Mutating an antibody Fv against a streptococcal bacteriocin immunity protein

The binder covered a largely helical face of a Streptococcus bacteriocin immunity protein, where two helices and their connecting loop offered aromatic and aliphatic side chains among charged ones. Nothing was tested at the bench, so all structures and binding effects here are computed predictions.

Target: MDYSTIIDQLYNALLDKEVAGQPELYGICLQAKKELEQKEPENLVFTRFSRSLSWYLVCHKYQAPKSIIELAMAVEKIAQEYRSQVAWSQLLGSLFSRGRN

Starting Fv: VH: QVQLQESGPGLVKPSETLSLTCTVSGGSILRLFLLWGWIRQPPGKGLEWIGSIPPVEITDYNPSLKSRVTISVDTSKNQFSLKMNSMTAADTAVYYCAREHAVPGSGGSYSVVPIFDYWGQGTLVTVSS VL: QSALTQPPSVSGAPGQRVAISCTGSSANTGSGRDVHWYQQLPRTAPKLLIYGNSKRPSGVPDRFSGSQSGTSASLVITGLQPEDEADYFCQSTEGDPFDRVFGTGTKVTVL

Backbone model:
Amino acid sequence: MDYSTIIDQLYNALLDKEVAGQPELYGICLQAKKELEQKEPENLVFTRFSRSLSWYLVCHKYQAPKSIIELAMAVEKIAQEYRSQVAWSQLLGSLFSRGRN
Amino acid sequence: QVQLQESGPGLVKPSETLSLTCTVSGGSILRLFLLWGWIRQPPGKGLEWIGSIPPVEITDYNPSLKSRVTISVDTSKNQFSLKMNSMTAADTAVYYCAREHAVPGSGGSYSVVPIFDYWGQGTLVTVSS
Amino acid sequence: QSALTQPPSVSGAPGQRVAISCTGSSANTGSGRDVHWYQQLPRTAPKLLIYGNSKRPSGVPDRFSGSQSGTSASLVITGLQPEDEADYFCQSTEGDPFDRVFGTGTKVTVL
């Protein structure tokens, strides 16, 4: 699996001034960068990143810097092409069940 | 090819609750940039958005209908549903389910805009005694 | 009351050009918000025709075009054909931040 393009997009998002101006969003991206620097498995890093970013996007009605929108689109595309759809569905299903009470 | 199909009763009595279901085939209902919407059209009239549900329970509703509407998802059946309380004759309409895609807008700033790129065939709901 | 106003009808002979306006209000819906267009053939569901003001989905002929200026958007059909006889709706967003609003609709008649 090749995450090199997404890693480049993540690092570019951390340099985006609009991202820097949003501490929660910057923190999500910075955490993923830290995990990569600690040599955690890239598939696990981006699974956690995708969960945090998906929650942020839905809670903010998909309002985010373009660099973040493009990054989120790239991460979801890889998850569909290279990972089990079941794992992604279980992640999103977990988010739905929190909202039901 | 994504396909949407509405199902539910064609006749509802005044003051009762409408319950409709949309079955999605050809693709998973749980996708980050997809929302699932309900739109209605009274006979001979225009389109009115009822509400849309994203992958989590943070549902957008038309403010004029919000007090009577609940939209929900059943991921195990790849379906989403509409409930509308306190039906009146004014609610007689064709009800459509539709896939909504959140795409980057053409405006300046970091904005995402909804488009309705796939529609069901529609189901007529008549409210009558 | 829709926030997006369209003429109730327009007509043209085959081969002619027709234009459909979609006028937003100063209450935010036309200012900087994208406009999308849907075609509804008789007794069918609406179909996405134009999005992002001017983009055509795959399969939509280039005789359909869209534009936006100020608080108004326009759908233009050139080379009008009998199968273009339909209702056309614009759609945008209003309020905070994504209330979806449809235009009042325009019936296109081919003479």

Numbering is sequential along each chain. Binder residues are marked VH or VL, and each mutant was compared with the incumbent, the best design up to then.

Carrying F to Q at VH position 33 and I to R at VH position 58, the binder was predicted to attach far less firmly. VH F33, in CDR-H1, had nestled among target L57, Y62, A72 and M73, while VH I58, in CDR-H2, met target C59. No reliable pose emerged, plausibly because polar groups replaced hydrophobic ones.

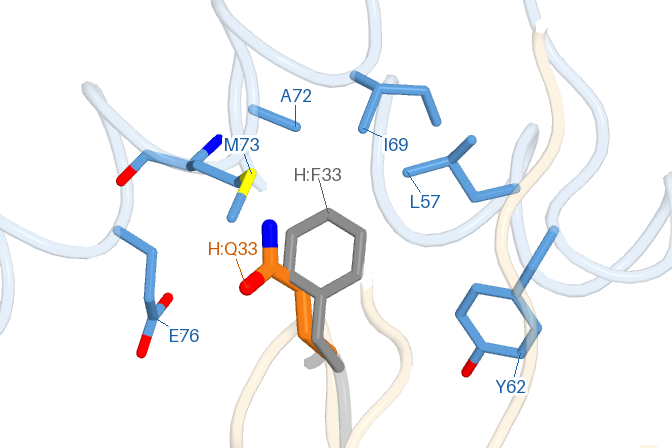
F to Q at VH position 33 near target L57, Y62, A72 and M73, with the old side chain gray, the new orange and the target blue. Each close-up shows one of several predicted models, with close polar atoms joined by dashes; only those that persist from model to model count as bonds in the text.

With L to R at VH position 32 and P to V at VL position 97, modelled affinity was much lower. VH L32 had rested against target S54 and W88, and VL P97, in CDR-L3, against target K61. The model could not place this mutant convincingly. Arginine may have been too long and charged, though either mutation could be responsible.

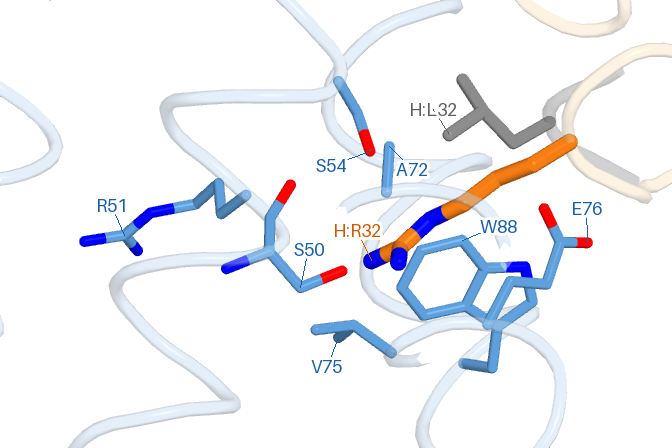
L to R at VH position 32, overlaid on the earlier pose, near target S54, E76 and W88.

For A to L at VH position 102, in CDR-H3, the computed verdict was an improved binder, which became the incumbent. Both residues touched target Y62, but leucine presumably covered the ring better. VH S111 also gained a hydrogen bond to the target A64 backbone, while VH R31 lost its bond to target Q80.

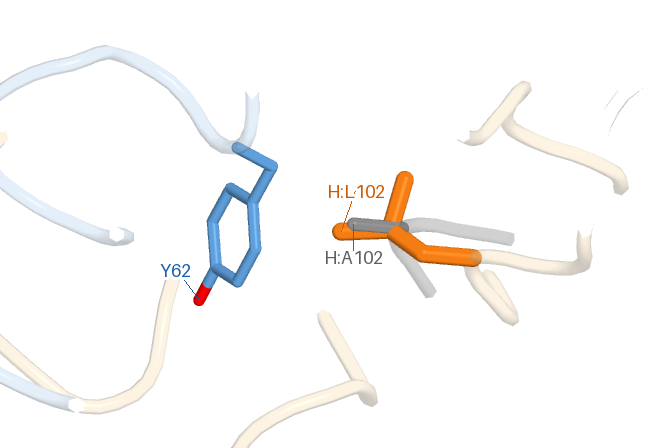
A to L at VH position 102 beside target Y62.

R to G at VH position 31 with V to F at VH position 112 brought a large predicted decrease in binding. Glycine gave up a salt bridge to target E76. In CDR-H3, valine had sat against target I69, and phenylalanine reached Y62 and M73 too. However, the pose shifted and VH L32 and F33 stopped lying against target Y62, suggesting crowding.

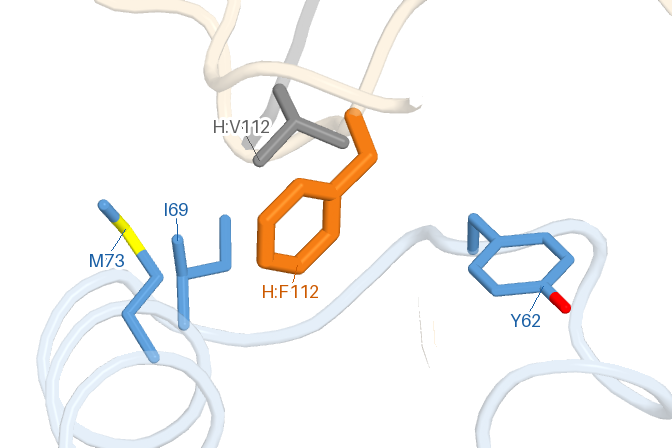
V to F at VH position 112 near target Y62, I69 and M73.

Changing I to V at VH position 58 left the modelled grip about as it was, and the incumbent stayed. Isoleucine only grazed target V58 in this design, and valine made no lasting contact, so there seemed little to lose.

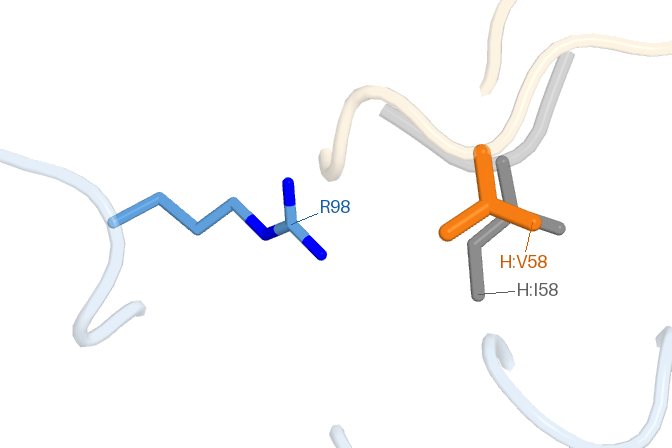
I to V at VH position 58, with the old binder overlaid on the new pose, near target R98.

Carrying F to Q at VH position 33 alone, the binder was expected to hold far less firmly. The ring had lain among target Y62, I69, A72 and M73, and no credible pose survived its removal. A flexible, polar amide apparently could not fill that hydrophobic hollow.

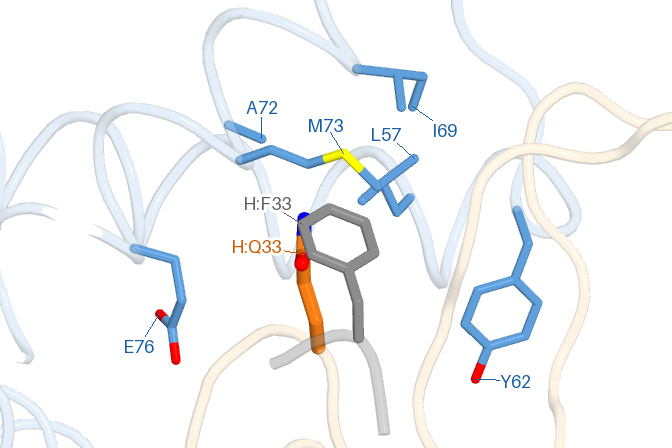
F to Q at VH position 33 near target Y62, I69, A72 and M73.

The mutant with R to G at VH position 31 and L to E at VH position 102 had much lower predicted affinity. The salt bridge to target E76 disappeared, and a carboxylate replaced leucine against target Y62. Either losing a charge pair or partly burying a charge could have been costly.

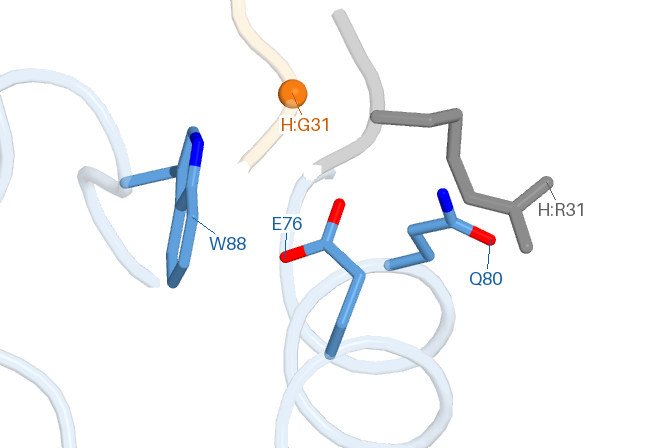
R to G at VH position 31 near target E76, Q80 and W88.

For G to S at VH position 105, the model's verdict was a roughly equivalent binder, so the incumbent remained. Neither residue engaged the target steadily from this spot in CDR-H3.

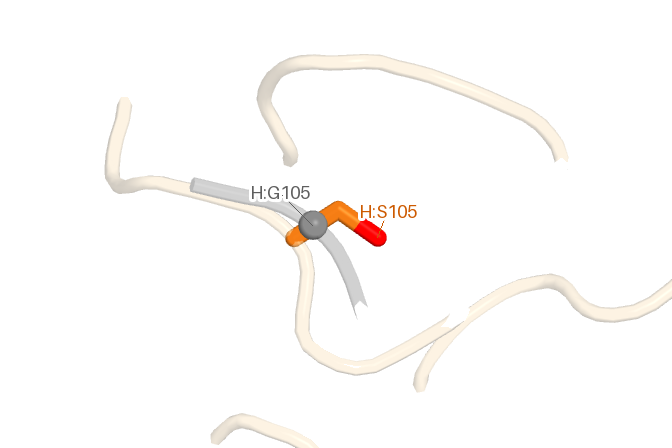
G to S at VH position 105, with no target residue close enough to draw.

L to Q at VH position 32 with P to R at VH position 104 gave a computed decrease in binding. Glutamine hydrogen-bonded to target S54 and Y62 but lacked leucine's contact with W88. Arginine kept proline's contact with target M73 and added a salt bridge to E70. The pose moved, though, bringing VH R31 near the like-charged target R83 and VH V112 off target I69, which may have outweighed the new bonds.

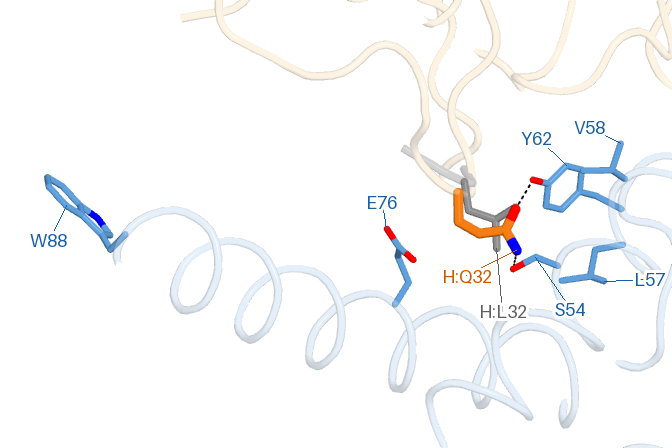
L to Q at VH position 32 near target S54, Y62, E76 and W88.

Changing F to G at VH position 33 and D to Q at VL position 96 greatly loosened the predicted grip, leaving no dependable pose. VL D96 had only brushed target Q63, so the likelier cause was the emptied hollow between target Y62 and M73.

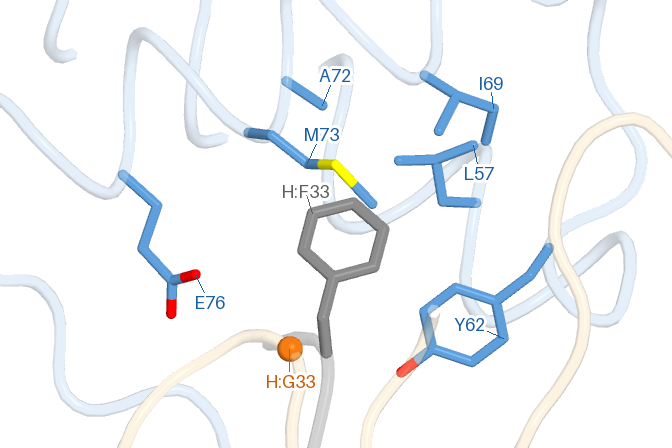
F to G at VH position 33, overlaid on the earlier pose, near target Y62, I69, A72 and M73.

With P to R at VH position 54 and L to D at VH position 102, the binder was predicted to attach far more weakly. Proline had skimmed target Y62 and leucine had leaned on it. The model found no trustworthy arrangement, perhaps because charges suited that aromatic surface poorly or because CDR-H2 needed proline's rigidity.

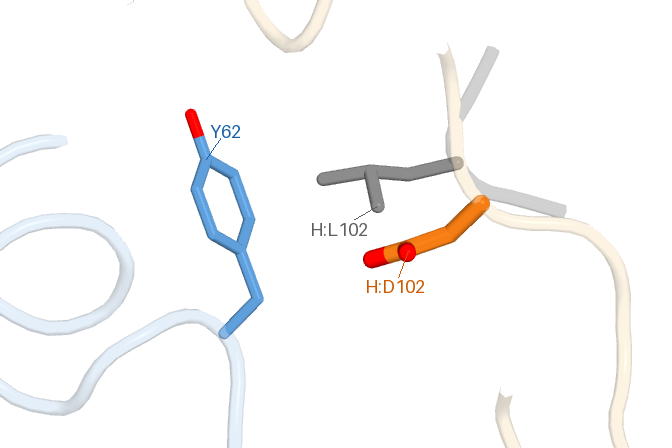
L to D at VH position 102, overlaid on the earlier pose, beside target Y62.

Expected affinity was much lower with V to Y at VH position 112 and F to E at VL position 98. Valine had fitted against target I69, whereas VL F98 scarcely reached target K61. No pose could be trusted, and tyrosine's bulk was a plausible but unisolated cause.

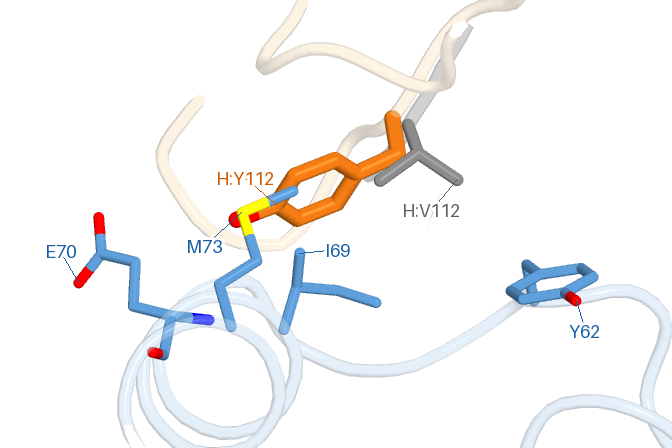
V to Y at VH position 112, overlaid on the earlier pose, near target Y62, I69 and M73.

For F to D at VH position 33 with D to Q at VL position 96, the computed verdict was a badly impaired binder. With no convincing pose, the explanation rested on the old contacts: VL D96 was peripheral, while the new aspartate replaced a ring in hydrophobic surroundings.

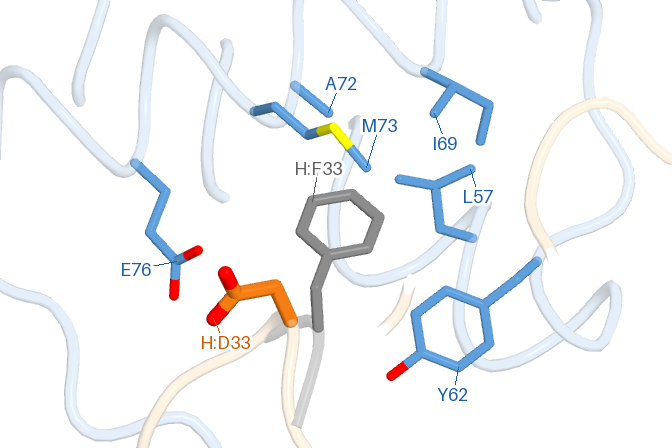
F to D at VH position 33, overlaid on the earlier pose, near target Y62, I69, A72 and M73.

P to L at VH position 104 with Y to R at VH position 110 produced a predicted increase in binding, and this mutant became the incumbent. Proline had touched target M73, while leucine spread across I69, E70 and M73. Arginine hydrogen-bonded to target Q63, where tyrosine had simply rested. Broader packing, the new bond or both may have helped.

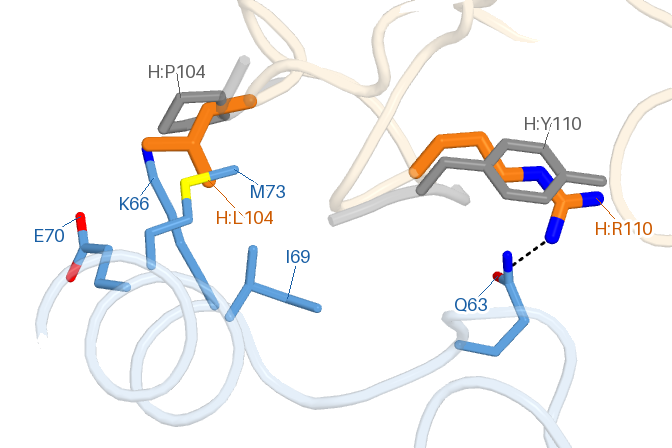
P to L at VH position 104 and Y to R at VH position 110 near target Q63, I69, E70 and M73.

Changing L to F at VH position 30 and S to D at VH position 111 loosened the modelled grip. Leucine had met target L92 and F96, and serine had hydrogen-bonded to the target A64 backbone. Neither replacement held a steady contact, and either loss could explain the decline.

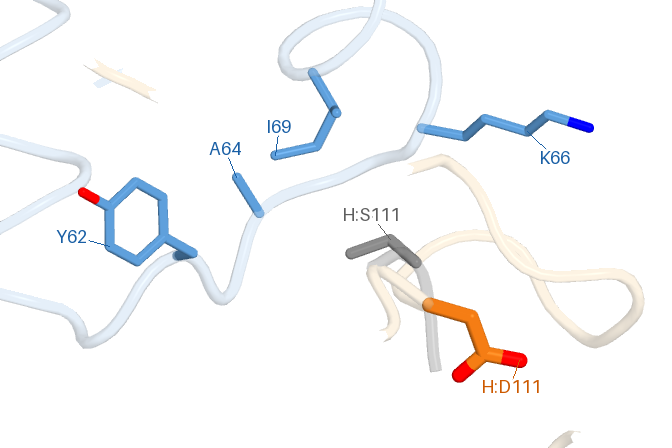
S to D at VH position 111 near target A64, K66 and I69.

Carrying V to F at VH position 112 alone, the binder was expected to attach far less firmly. The ring kept contact with target I69, and the residue gained a backbone hydrogen bond to target Y62. Yet the pose shifted, again disengaging VH L32 and F33 from target Y62. The site seemed too tight for an aromatic ring.

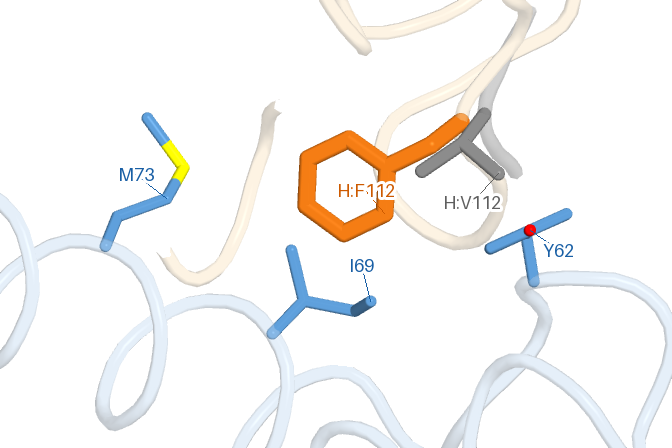
V to F at VH position 112, with the old binder overlaid on the new pose, near target Y62, I69 and M73.

With V to F at VH position 56 and L to I at VH position 102, predicted affinity was higher, making this the incumbent. Valine had touched target V58 and L95, whereas phenylalanine covered S54, W55 and V58, and VH I58 also settled against target W55 and V58. Isoleucine kept the contact with target Y62. Fuller CDR-H2 packing was a plausible cause, though neither mutation was tried alone.

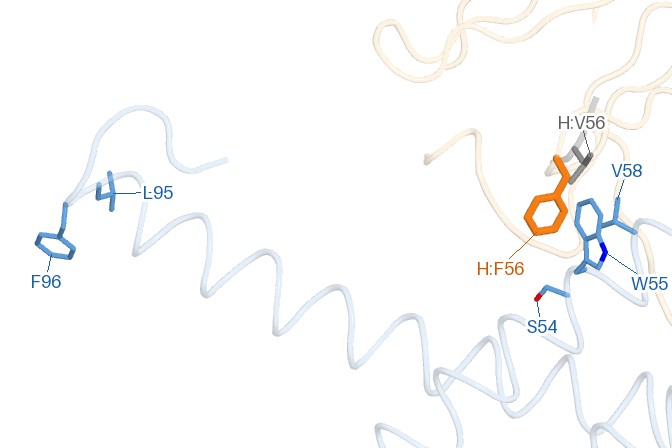
V to F at VH position 56 near target S54, W55, V58 and L95.

That mutant was the best overall, predicted to bind far better than the start. It carried VH F56, I102, L104 and R110.

Final Fv: VH: QVQLQESGPGLVKPSETLSLTCTVSGGSILRLFLLWGWIRQPPGKGLEWIGSIPPFEITDYNPSLKSRVTISVDTSKNQFSLKMNSMTAADTAVYYCAREHIVLGSGGSRSVVPIFDYWGQGTLVTVSS VL: QSALTQPPSVSGAPGQRVAISCTGSSANTGSGRDVHWYQQLPRTAPKLLIYGNSKRPSGVPDRFSGSQSGTSASLVITGLQPEDEADYFCQSTEGDPFDRVFGTGTKVTVL

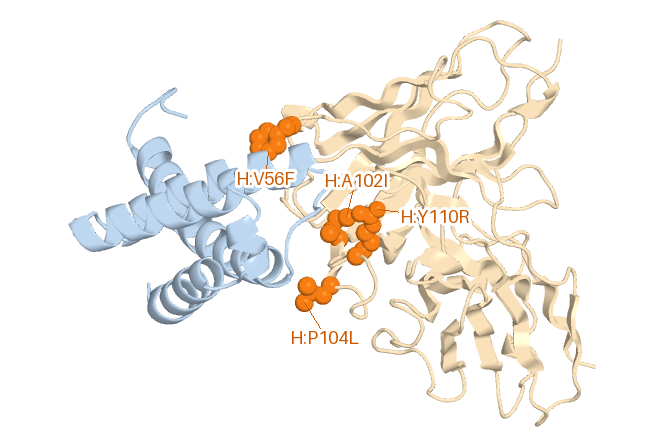
The final complex, with the target pale blue, the binder pale orange and the mutated side chains as orange spheres.

Overall, the predictions favored hydrophobic packing around target Y62, I69 and M73. That meant phenylalanine at VH 33, leucine or isoleucine at VH 102 and compact valine at VH 112, with leucine retained at VH 32. Leucine at VH 104 and an aromatic ring at VH 56, facing target W55 and V58, also appeared suitable, although each arrived with a partner mutation. Polar contacts sat around this core: VH R110 with target Q63, VH S111 with the target A64 backbone, and VH D60 with target K61.

The predictions argued against polar or tiny residues at VH 33 and aromatic bulk at VH 112. Acids at VH 102, polar residues at VH 32 and glycine at VH 31 also looked unfavorable, but only in paired mutations. Extra hydrogen bonds or salt bridges did not rescue mutants whose modelled pose had shifted.